The target is a lactococcin 972 family bacteriocin from Lactobacillus.

Target sequence: MAATVYAQGGTWDYGVGNTYVWSYYSHNGRTHSASVKGNYSTSSGWTRPGVTARDSATKAWMGNQSSYNVK

Starting antibody Fv, with each chain numbered sequentially: VH: EVQLVQSGAEVKKPGSSVKVSCKASGYTFTGYDMNWVRQAPGQGLEWMGEITPKNGDEFYAQKFQGRVTITADKSTSTAYMELSSLRSEDTAVYYCARDLEPRTAGFNFAYWGQGTTVTVSS VL: DIQMTQSPSSLSASVGDRVTITCRISENSGNRFAWYQQKPGKAPKLLIYAGGFLNDGVPSRFSGSGSGTDFTLTISSLQPEDFATYYCQHANSDSPTFGQGTKLEIK

Here is the predicted structure of the unmutated complex.
């Protein structure tokens, strides 16, 4: 499962592949972040405008989640 | 068959720049990130940065920020790494390496170029 | 920054031995560990990824285990072709870091 969508003024690319759950989010004007929950939870941390925030984790059996945030 | 073929060895003077090419074949070039890793003589592996050829996103190791530029030419399926302000400690074999899976930032380097030796000497 | 310690830095072993190489990181960042084998003059070869998956074409005597801060590569029955340097790698989403390597010599 994978998608690329426009969200809150940025581009969000997320999904679950063979090995990983991922979240990539970019925004040209605002500080932003990307986060996932798979076998563990992790985050890119706050990322400056113009740089893609990227995050991934090894996927869980079920309940994988991808998210982004914008300041 | 996935192949990564790199440009030939280079001998450079301190203060100059080097640009190494990596021509990819056997897969959809824009589907996978391309990475650059170097290895100084007798030393371990050191990641330099990567590019996502589909959209041109670049990510660099902090050590090389400001000196390295990684680019990709989709029309020739070729990635490039340029390192500027060369010093003797930049003497190394430079590898391009492709990720195992698309769009995952997995850093599981399943395919490697043959390496390009760059020697920096006065 | 994440500190990585790979141990031992070198070892000698005989054909048929079980060999274990460990990698320790300063922070728990999940199962994003990989192991590479490198022979002199050659590019590295991916053996194990994501903490335990065996890459295609890698012999089953290689296995990876561990999680959190400690990861282990095991060769269950050492073969002559396993003479090489082994590198662990840990990666977060921004960058990978390689261990300093373990040189494995066959007695």
């Amino acid at each position: 499962m994978a998608a690329t969508v426009y969200a809150q003024g940025g581009t969000w690319d997320y999904g679950v592949g063979n090995t990983y759950v991922w979240s990539y989010y970019s925004h040209n004007g605002r500080t932003h972040s990307a986060s996932v929950k798979g076998n563990y939870s992790t985050s890119s941390g706050w990322t400056r405008p113009g740089v893609t925030a990227r995050d991934s984790a090894t996927k869980a059996w079920m309940g994988n989640q991808s998210s982004y945030n914008v300041k | 068959e996935v192949q990564l073929v790199q440009s030939g060895a280079e001998v450079k003077k301190p203060g100059s720049s080097v640009k190494v090419s990596c021509k990819a074949s056997g897969y959809t070039f824009t589907g996978y990130d391309m990475n650059w890793v170097r290895q100084a003589p007798g030393q371990g592996l050191e990641w330099m940065g990567e590019i996502t050829p589909k959209n041109g996103d670049e990510f660099y190791a902090q050590k090389f920020q400001g000196r390295v530029t990684i680019t990709a030419d989709k029309s020739t399926s070729t990635a490039y790494m340029e390192l500027s302000s060369l010093r003797s400690e930049d003497t190394a074999v430079y590898y391009c390496a492709r990720d195992l899976e698309p769009r995952t930032a997995g850093f599981n380097f399943a395919y490697w170029g043959q390496g390009t030796t760059v020697t920096v000497s006065s | 920054d994440i500190q990585m310690t790979q141990s031992p830095s070198s070892l000698s072993a005989s054909v048929g031995d079980r060999v274990t190489i460990t990698c320790r990181i300063s922070e728990n960042s999940g199962n994003r560990f990989a192991w590479y084998q490198q022979k002199p003059g050659k590019a590295p070869k991916l053996l194990i990824y994501a903490g335990g998956f065996l890459n295609d074409g890698v012999p089953s005597r290689f296995s990876g285990s561990g999680s959190g801060t400690d990861f282990t590569l095991t060769i269950s029955s050492l073969q002559p072709e396993d003479f090489a340097t082994y590198y662990c790698q840990h990666a977060n989403s921004d960058s990978p870091t390689f261990g300093q390597g373990t040189k494995l010599e066959i007695k």

Every structure and effect on binding described here is a computed estimate, plausible but never measured.

The first mutant swaps R to P at position 32 of the light chain, where the arginine hydrogen-bonds to the backbone and side chain of target S56. Relative to the running best, which is the starting design, the predicted effect is to reduce binding. The mutant has no reliable placement on the target. Proline cannot donate hydrogen bonds and also restricts the loop's shape, and either may be responsible.

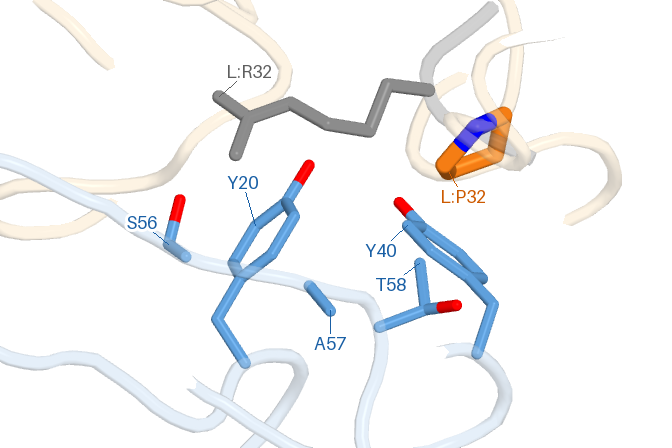
Light-chain R to P at position 32, laid onto the earlier pose near target Y40, S56 and T58, with the old side chain gray, the new one orange and target residues blue. Dashes in these pictures mark polar contacts in a single prediction; only those that persist from model to model count as bonds in the text.

Heavy-chain R103 forms a salt bridge with target D13, and the next mutant swaps R to M at position 103. Next to the running best, it is predicted to bind about equally well, and the swap is not kept. Methionine lies against target Y20, while heavy-chain T104 moves from Y20 to target Y24 and R54, and heavy-chain A105 loses its backbone hydrogen bond to Y24. The salt bridge appears dispensable, perhaps because nonpolar contact compensates.

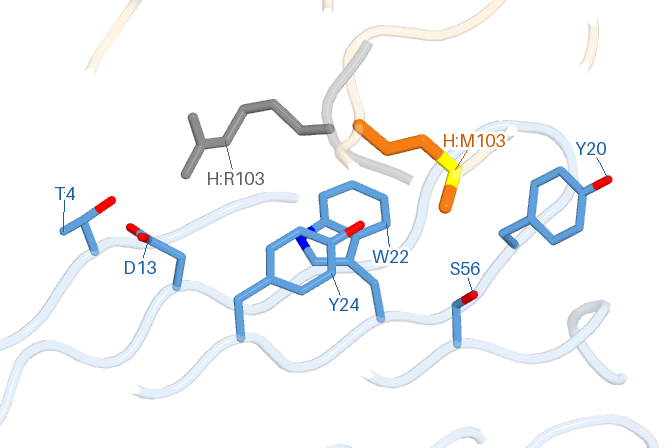
Heavy-chain R to M at position 103, with target D13, Y20, W22 and Y24.

Three heavy-chain swaps come together: E to F at position 101, T to P at position 104 and N to L at position 108. E101 rests against target T19 and hydrogen-bonds to it, T104 contacts target Y20 and bonds through its backbone to target S56, and N108 hydrogen-bonds to Y20. The computed comparison with the running best comes out worse, and the complex is too uncertain to read. Each swap removes hydrogen-bonding capacity from the third heavy-chain loop, but their effects cannot be separated.

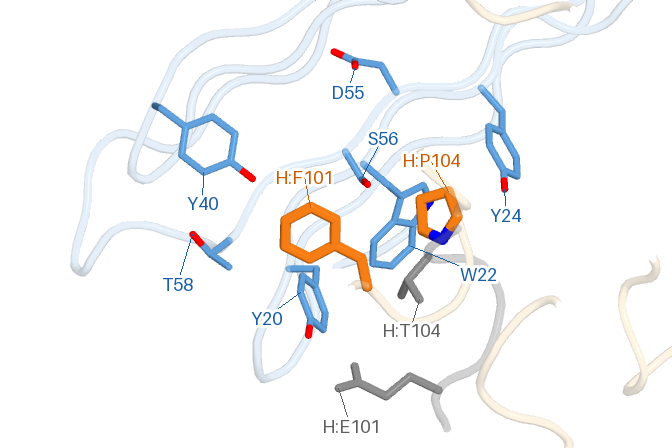
Heavy-chain T to P at position 104 and E to F at position 101, with target Y20, W22, Y24 and S56.

A single heavy-chain swap, E to L at position 101, again replaces the glutamate that bonds to target T19. With it, the modelled association seems to deteriorate, and no dependable pose emerges. Leucine could still pack against a threonine but cannot accept its hydrogen bond. This suggests that the polar end of glutamate matters, a reading that also fits the earlier mutant containing phenylalanine.

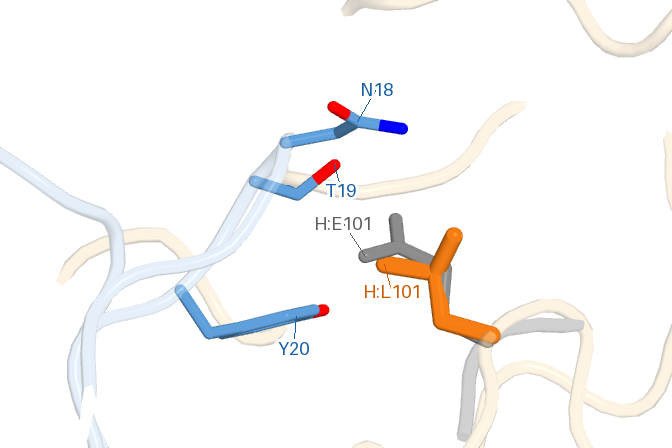
Heavy-chain E to L at position 101, laid onto the earlier pose beside target N18, T19 and Y20.

Heavy-chain G106 only grazes target Y20. After the swap G to A at position 106, the binder is expected to show roughly the affinity of the running best, which stays in place. The added methyl group settles against Y20. Light-chain R32 gains a salt bridge with target D55 and light-chain Y49 meets target T19, while light-chain S93 trades hydrogen bonds with D55 and target S56 for one to the backbone of target R54. The gains and losses apparently cancel.

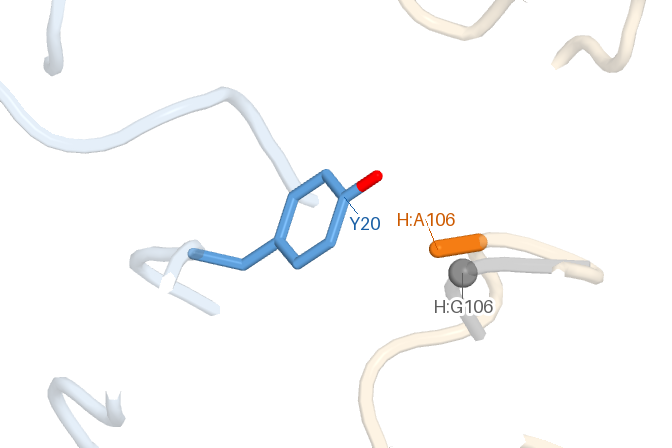
Heavy-chain G to A at position 106, beside target Y20.

The swap A to L at position 50 of the light chain enlarges a residue that lightly brushes target T19, Y20 and T58. What this does to predicted binding, relative to the running best, is weaken it. The mutant cannot be positioned with confidence. Alanine's faint contacts may mark a narrow space that a branched side chain overfills.

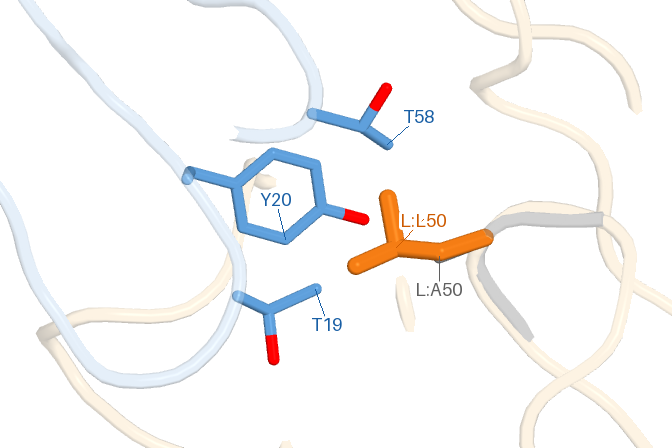
Light-chain A to L at position 50, laid onto the earlier pose among target T19, Y20 and T58.

Another mutant combines heavy-chain E to Q at position 50, heavy-chain F to R at position 107 and light-chain S to W at position 93. All three original residues meet target R54: E50 through a salt bridge, F107 marginally, and S93 through its backbone, while also bonding to target D55 and S56. Next to the running best, the mutant is predicted to bind worse, and its pose is unresolved. Removing a negative charge near R54, adding a positive one and crowding the serine's site are all plausible causes, none tested alone.

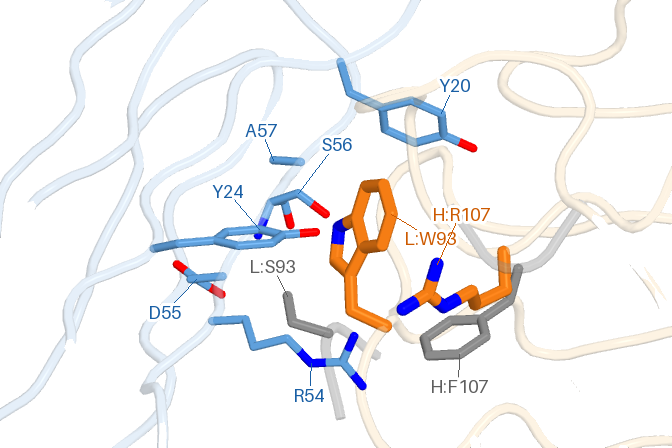
Light-chain S to W at position 93 and heavy-chain F to R at position 107, laid onto the earlier pose near target R54, D55 and S56.

Heavy-chain D57 hydrogen-bonds to target T52, and the swap D to N at position 57 keeps its shape while removing its charge. The calculation places this mutant below the running best, with no trustworthy binding arrangement. Asparagine can also hydrogen-bond, so the old contact does not fully explain the result. A carboxylate may be the stronger acceptor here, or its charge may suit a surface that includes target R54.

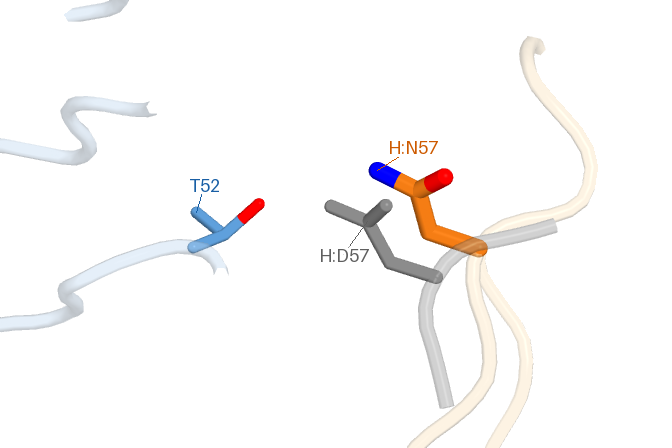
Heavy-chain D to N at position 57, beside target T52.

The swap A to M at position 50 of the light chain returns to the alanine near target T19, Y20 and T58. With methionine, the predicted association seems to weaken, and the placement is again uncertain. A flexible, unbranched chain fares poorly just as leucine does, which points to size more than branching as the difficulty.

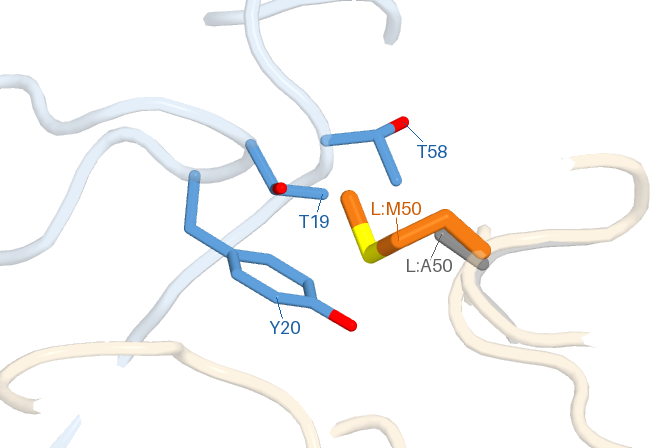
Light-chain A to M at position 50, laid onto the earlier pose among target T19, Y20 and T58.

Light-chain N31 makes only glancing contact with target Y40 and T58. After the swap N to D at position 31, the binder shows a predicted gain in affinity and becomes the running best. Aspartate sits against T58 and hydrogen-bonds to it. The two side chains are almost the same size, so the likely advantage is a carboxylate that accepts a bond from the threonine hydroxyl more readily.

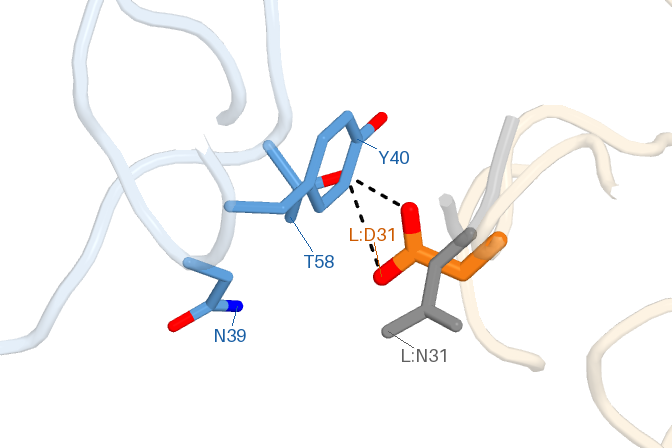
Light-chain N to D at position 31, with target N39, Y40 and T58.

In that design, light-chain G30 scarcely reaches target Y40, and the next mutant swaps G to Y at position 30. Its computed effect is to improve binding by a large margin, and it becomes the running best, carrying both swaps. The tyrosine lies against Y40 and target T42, and light-chain D31 now also packs against Y40, although light-chain S93 loses its packing with target D55. The ring probably covers surface that glycine leaves bare.

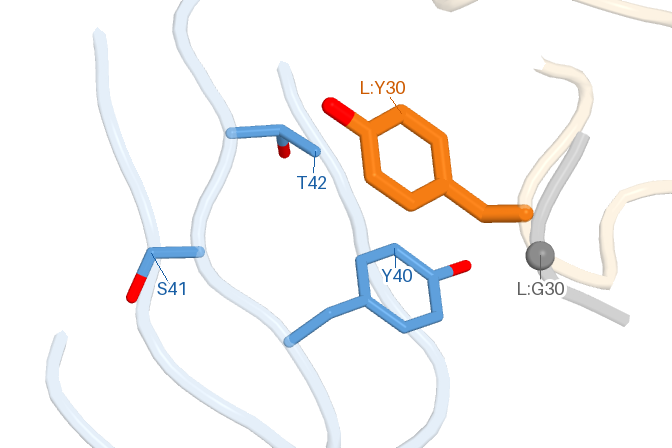
Light-chain G to Y at position 30, with target Y40, S41 and T42.

The swap A to D at position 91 of the light chain alters a residue with no persistent target contact. Next to the running best, the mutant is expected to bind about as well, and it is set aside. The aspartate makes no lasting contact either. Light-chain S93 regains its packing with target D55, and light-chain D94 gains a salt bridge with target R54 as heavy-chain D33 loses one. R54 seems merely to exchange partners.

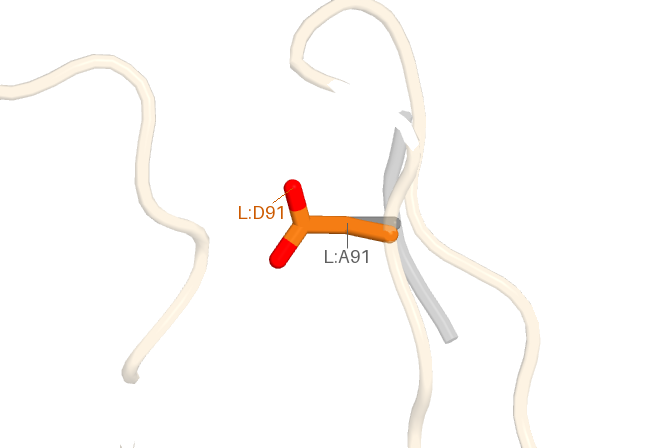
Light-chain A to D at position 91, with no target residue close enough to be drawn.

In the running best, heavy-chain T104 makes only slight contact with target Y24. The swap T to F at position 104 is computed to be far worse for binding, and it leaves no credible pose. A phenyl ring may be too bulky here, or the loop may depend on threonine for its shape. The latter would also fit the earlier mutant containing proline.

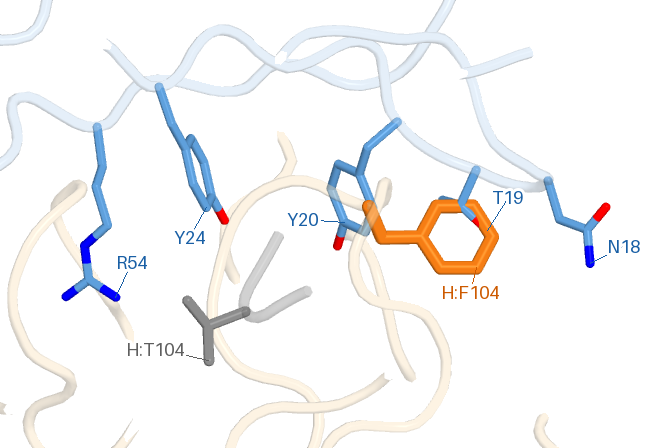
Heavy-chain T to F at position 104, laid onto the earlier pose near target Y20, Y24 and R54.

Light-chain D94 hydrogen-bonds to target R54 through its backbone. With the swap D to N at position 94, the modelled association seems to hold, and the running best is unchanged. Asparagine keeps the same bond, and light-chain S93 again packs against target D55. A contact made by the backbone presumably depends little on side-chain charge.

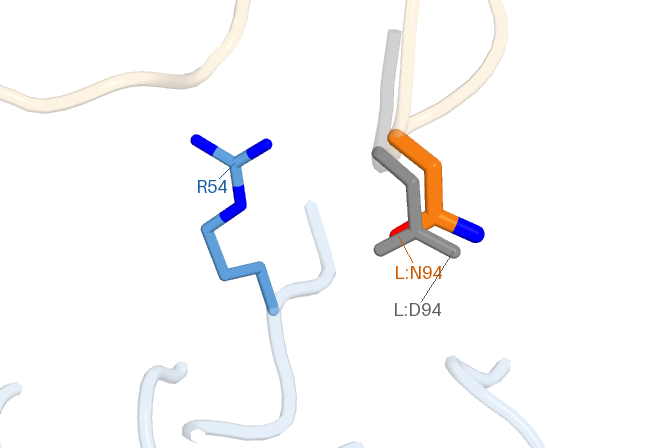
Light-chain D to N at position 94, beside target R54.

A further mutant joins heavy-chain N to Y at position 55, heavy-chain F to H at position 107 and light-chain S to T at position 93. N55 has no stable target contact, F107 grazes target R54, and S93 hydrogen-bonds to target D55 and the backbone of R54. After these swaps, the binder is predicted to gain affinity over the running best, and all three are kept. Y55 brushes target T4 and D13, H107 makes no consistent contact, and T93 only skims R54. Light-chain N92 gains hydrogen bonds to target S56, while light-chain D94 loses its backbone bond to R54. The new side chains' faint contacts do not explain the gain, and no single swap can be credited.

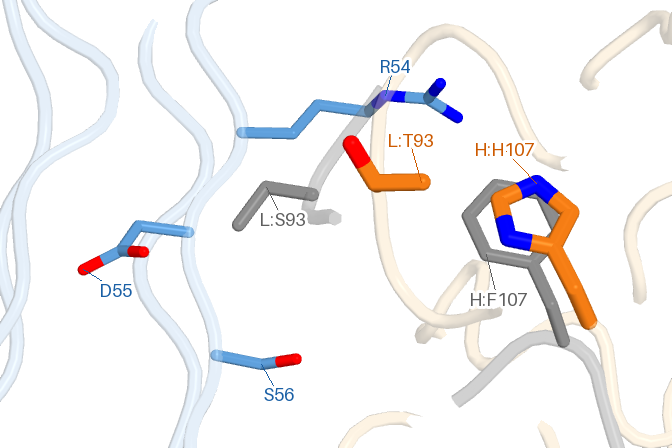
Light-chain S to T at position 93 and heavy-chain F to H at position 107, with target R54, D55 and S56.

This mutant is the best overall, with a confidently modelled interface and far better predicted binding than the start. It carries light-chain Y30, D31 and T93 and heavy-chain Y55 and H107.

Final sequence: VH: EVQLVQSGAEVKKPGSSVKVSCKASGYTFTGYDMNWVRQAPGQGLEWMGEITPKYGDEFYAQKFQGRVTITADKSTSTAYMELSSLRSEDTAVYYCARDLEPRTAGHNFAYWGQGTTVTVSS VL: DIQMTQSPSSLSASVGDRVTITCRISENSYDRFAWYQQKPGKAPKLLIYAGGFLNDGVPSRFSGSGSGTDFTLTISSLQPEDFATYYCQHANTDSPTFGQGTKLEIK

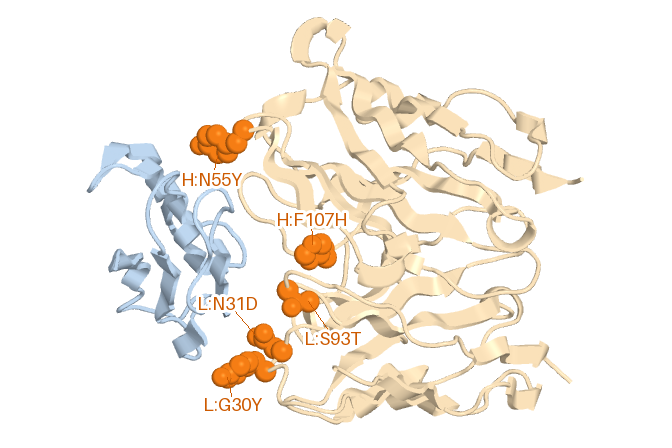
The final complex, with the target pale blue, the binder pale orange and side chains that differ from the start as orange spheres.

For this target, the predictions favor an aromatic side chain at light-chain position 30 to cover target Y40 and T42, and an aspartate beside it at position 31 to bond with target T58. They favor keeping light-chain R32, which reaches target T42, D55 and S56, and the acidic heavy-chain E101 and D57, which accept hydrogen bonds from target T19 and T52. In the final model, target R54 is held by the carboxylates of heavy-chain D33 and E50 and light-chain D94 and by the ring of heavy-chain F59, although the charge at light-chain position 94 appears optional in the design where it is tested. Target Y20 packs against the compact light-chain A50 and heavy-chain T104 and hydrogen-bonds to heavy-chain N108.

The predictions disfavor bulk at light-chain position 50 and heavy-chain position 104, proline at light-chain position 32, and neutral replacements for heavy-chain E101 or D57. A faint contact alone is therefore a poor guide to where a larger side chain will fit: added bulk is favored beside target Y40 and T42, while small side chains are preferred at the two positions that press on target Y20.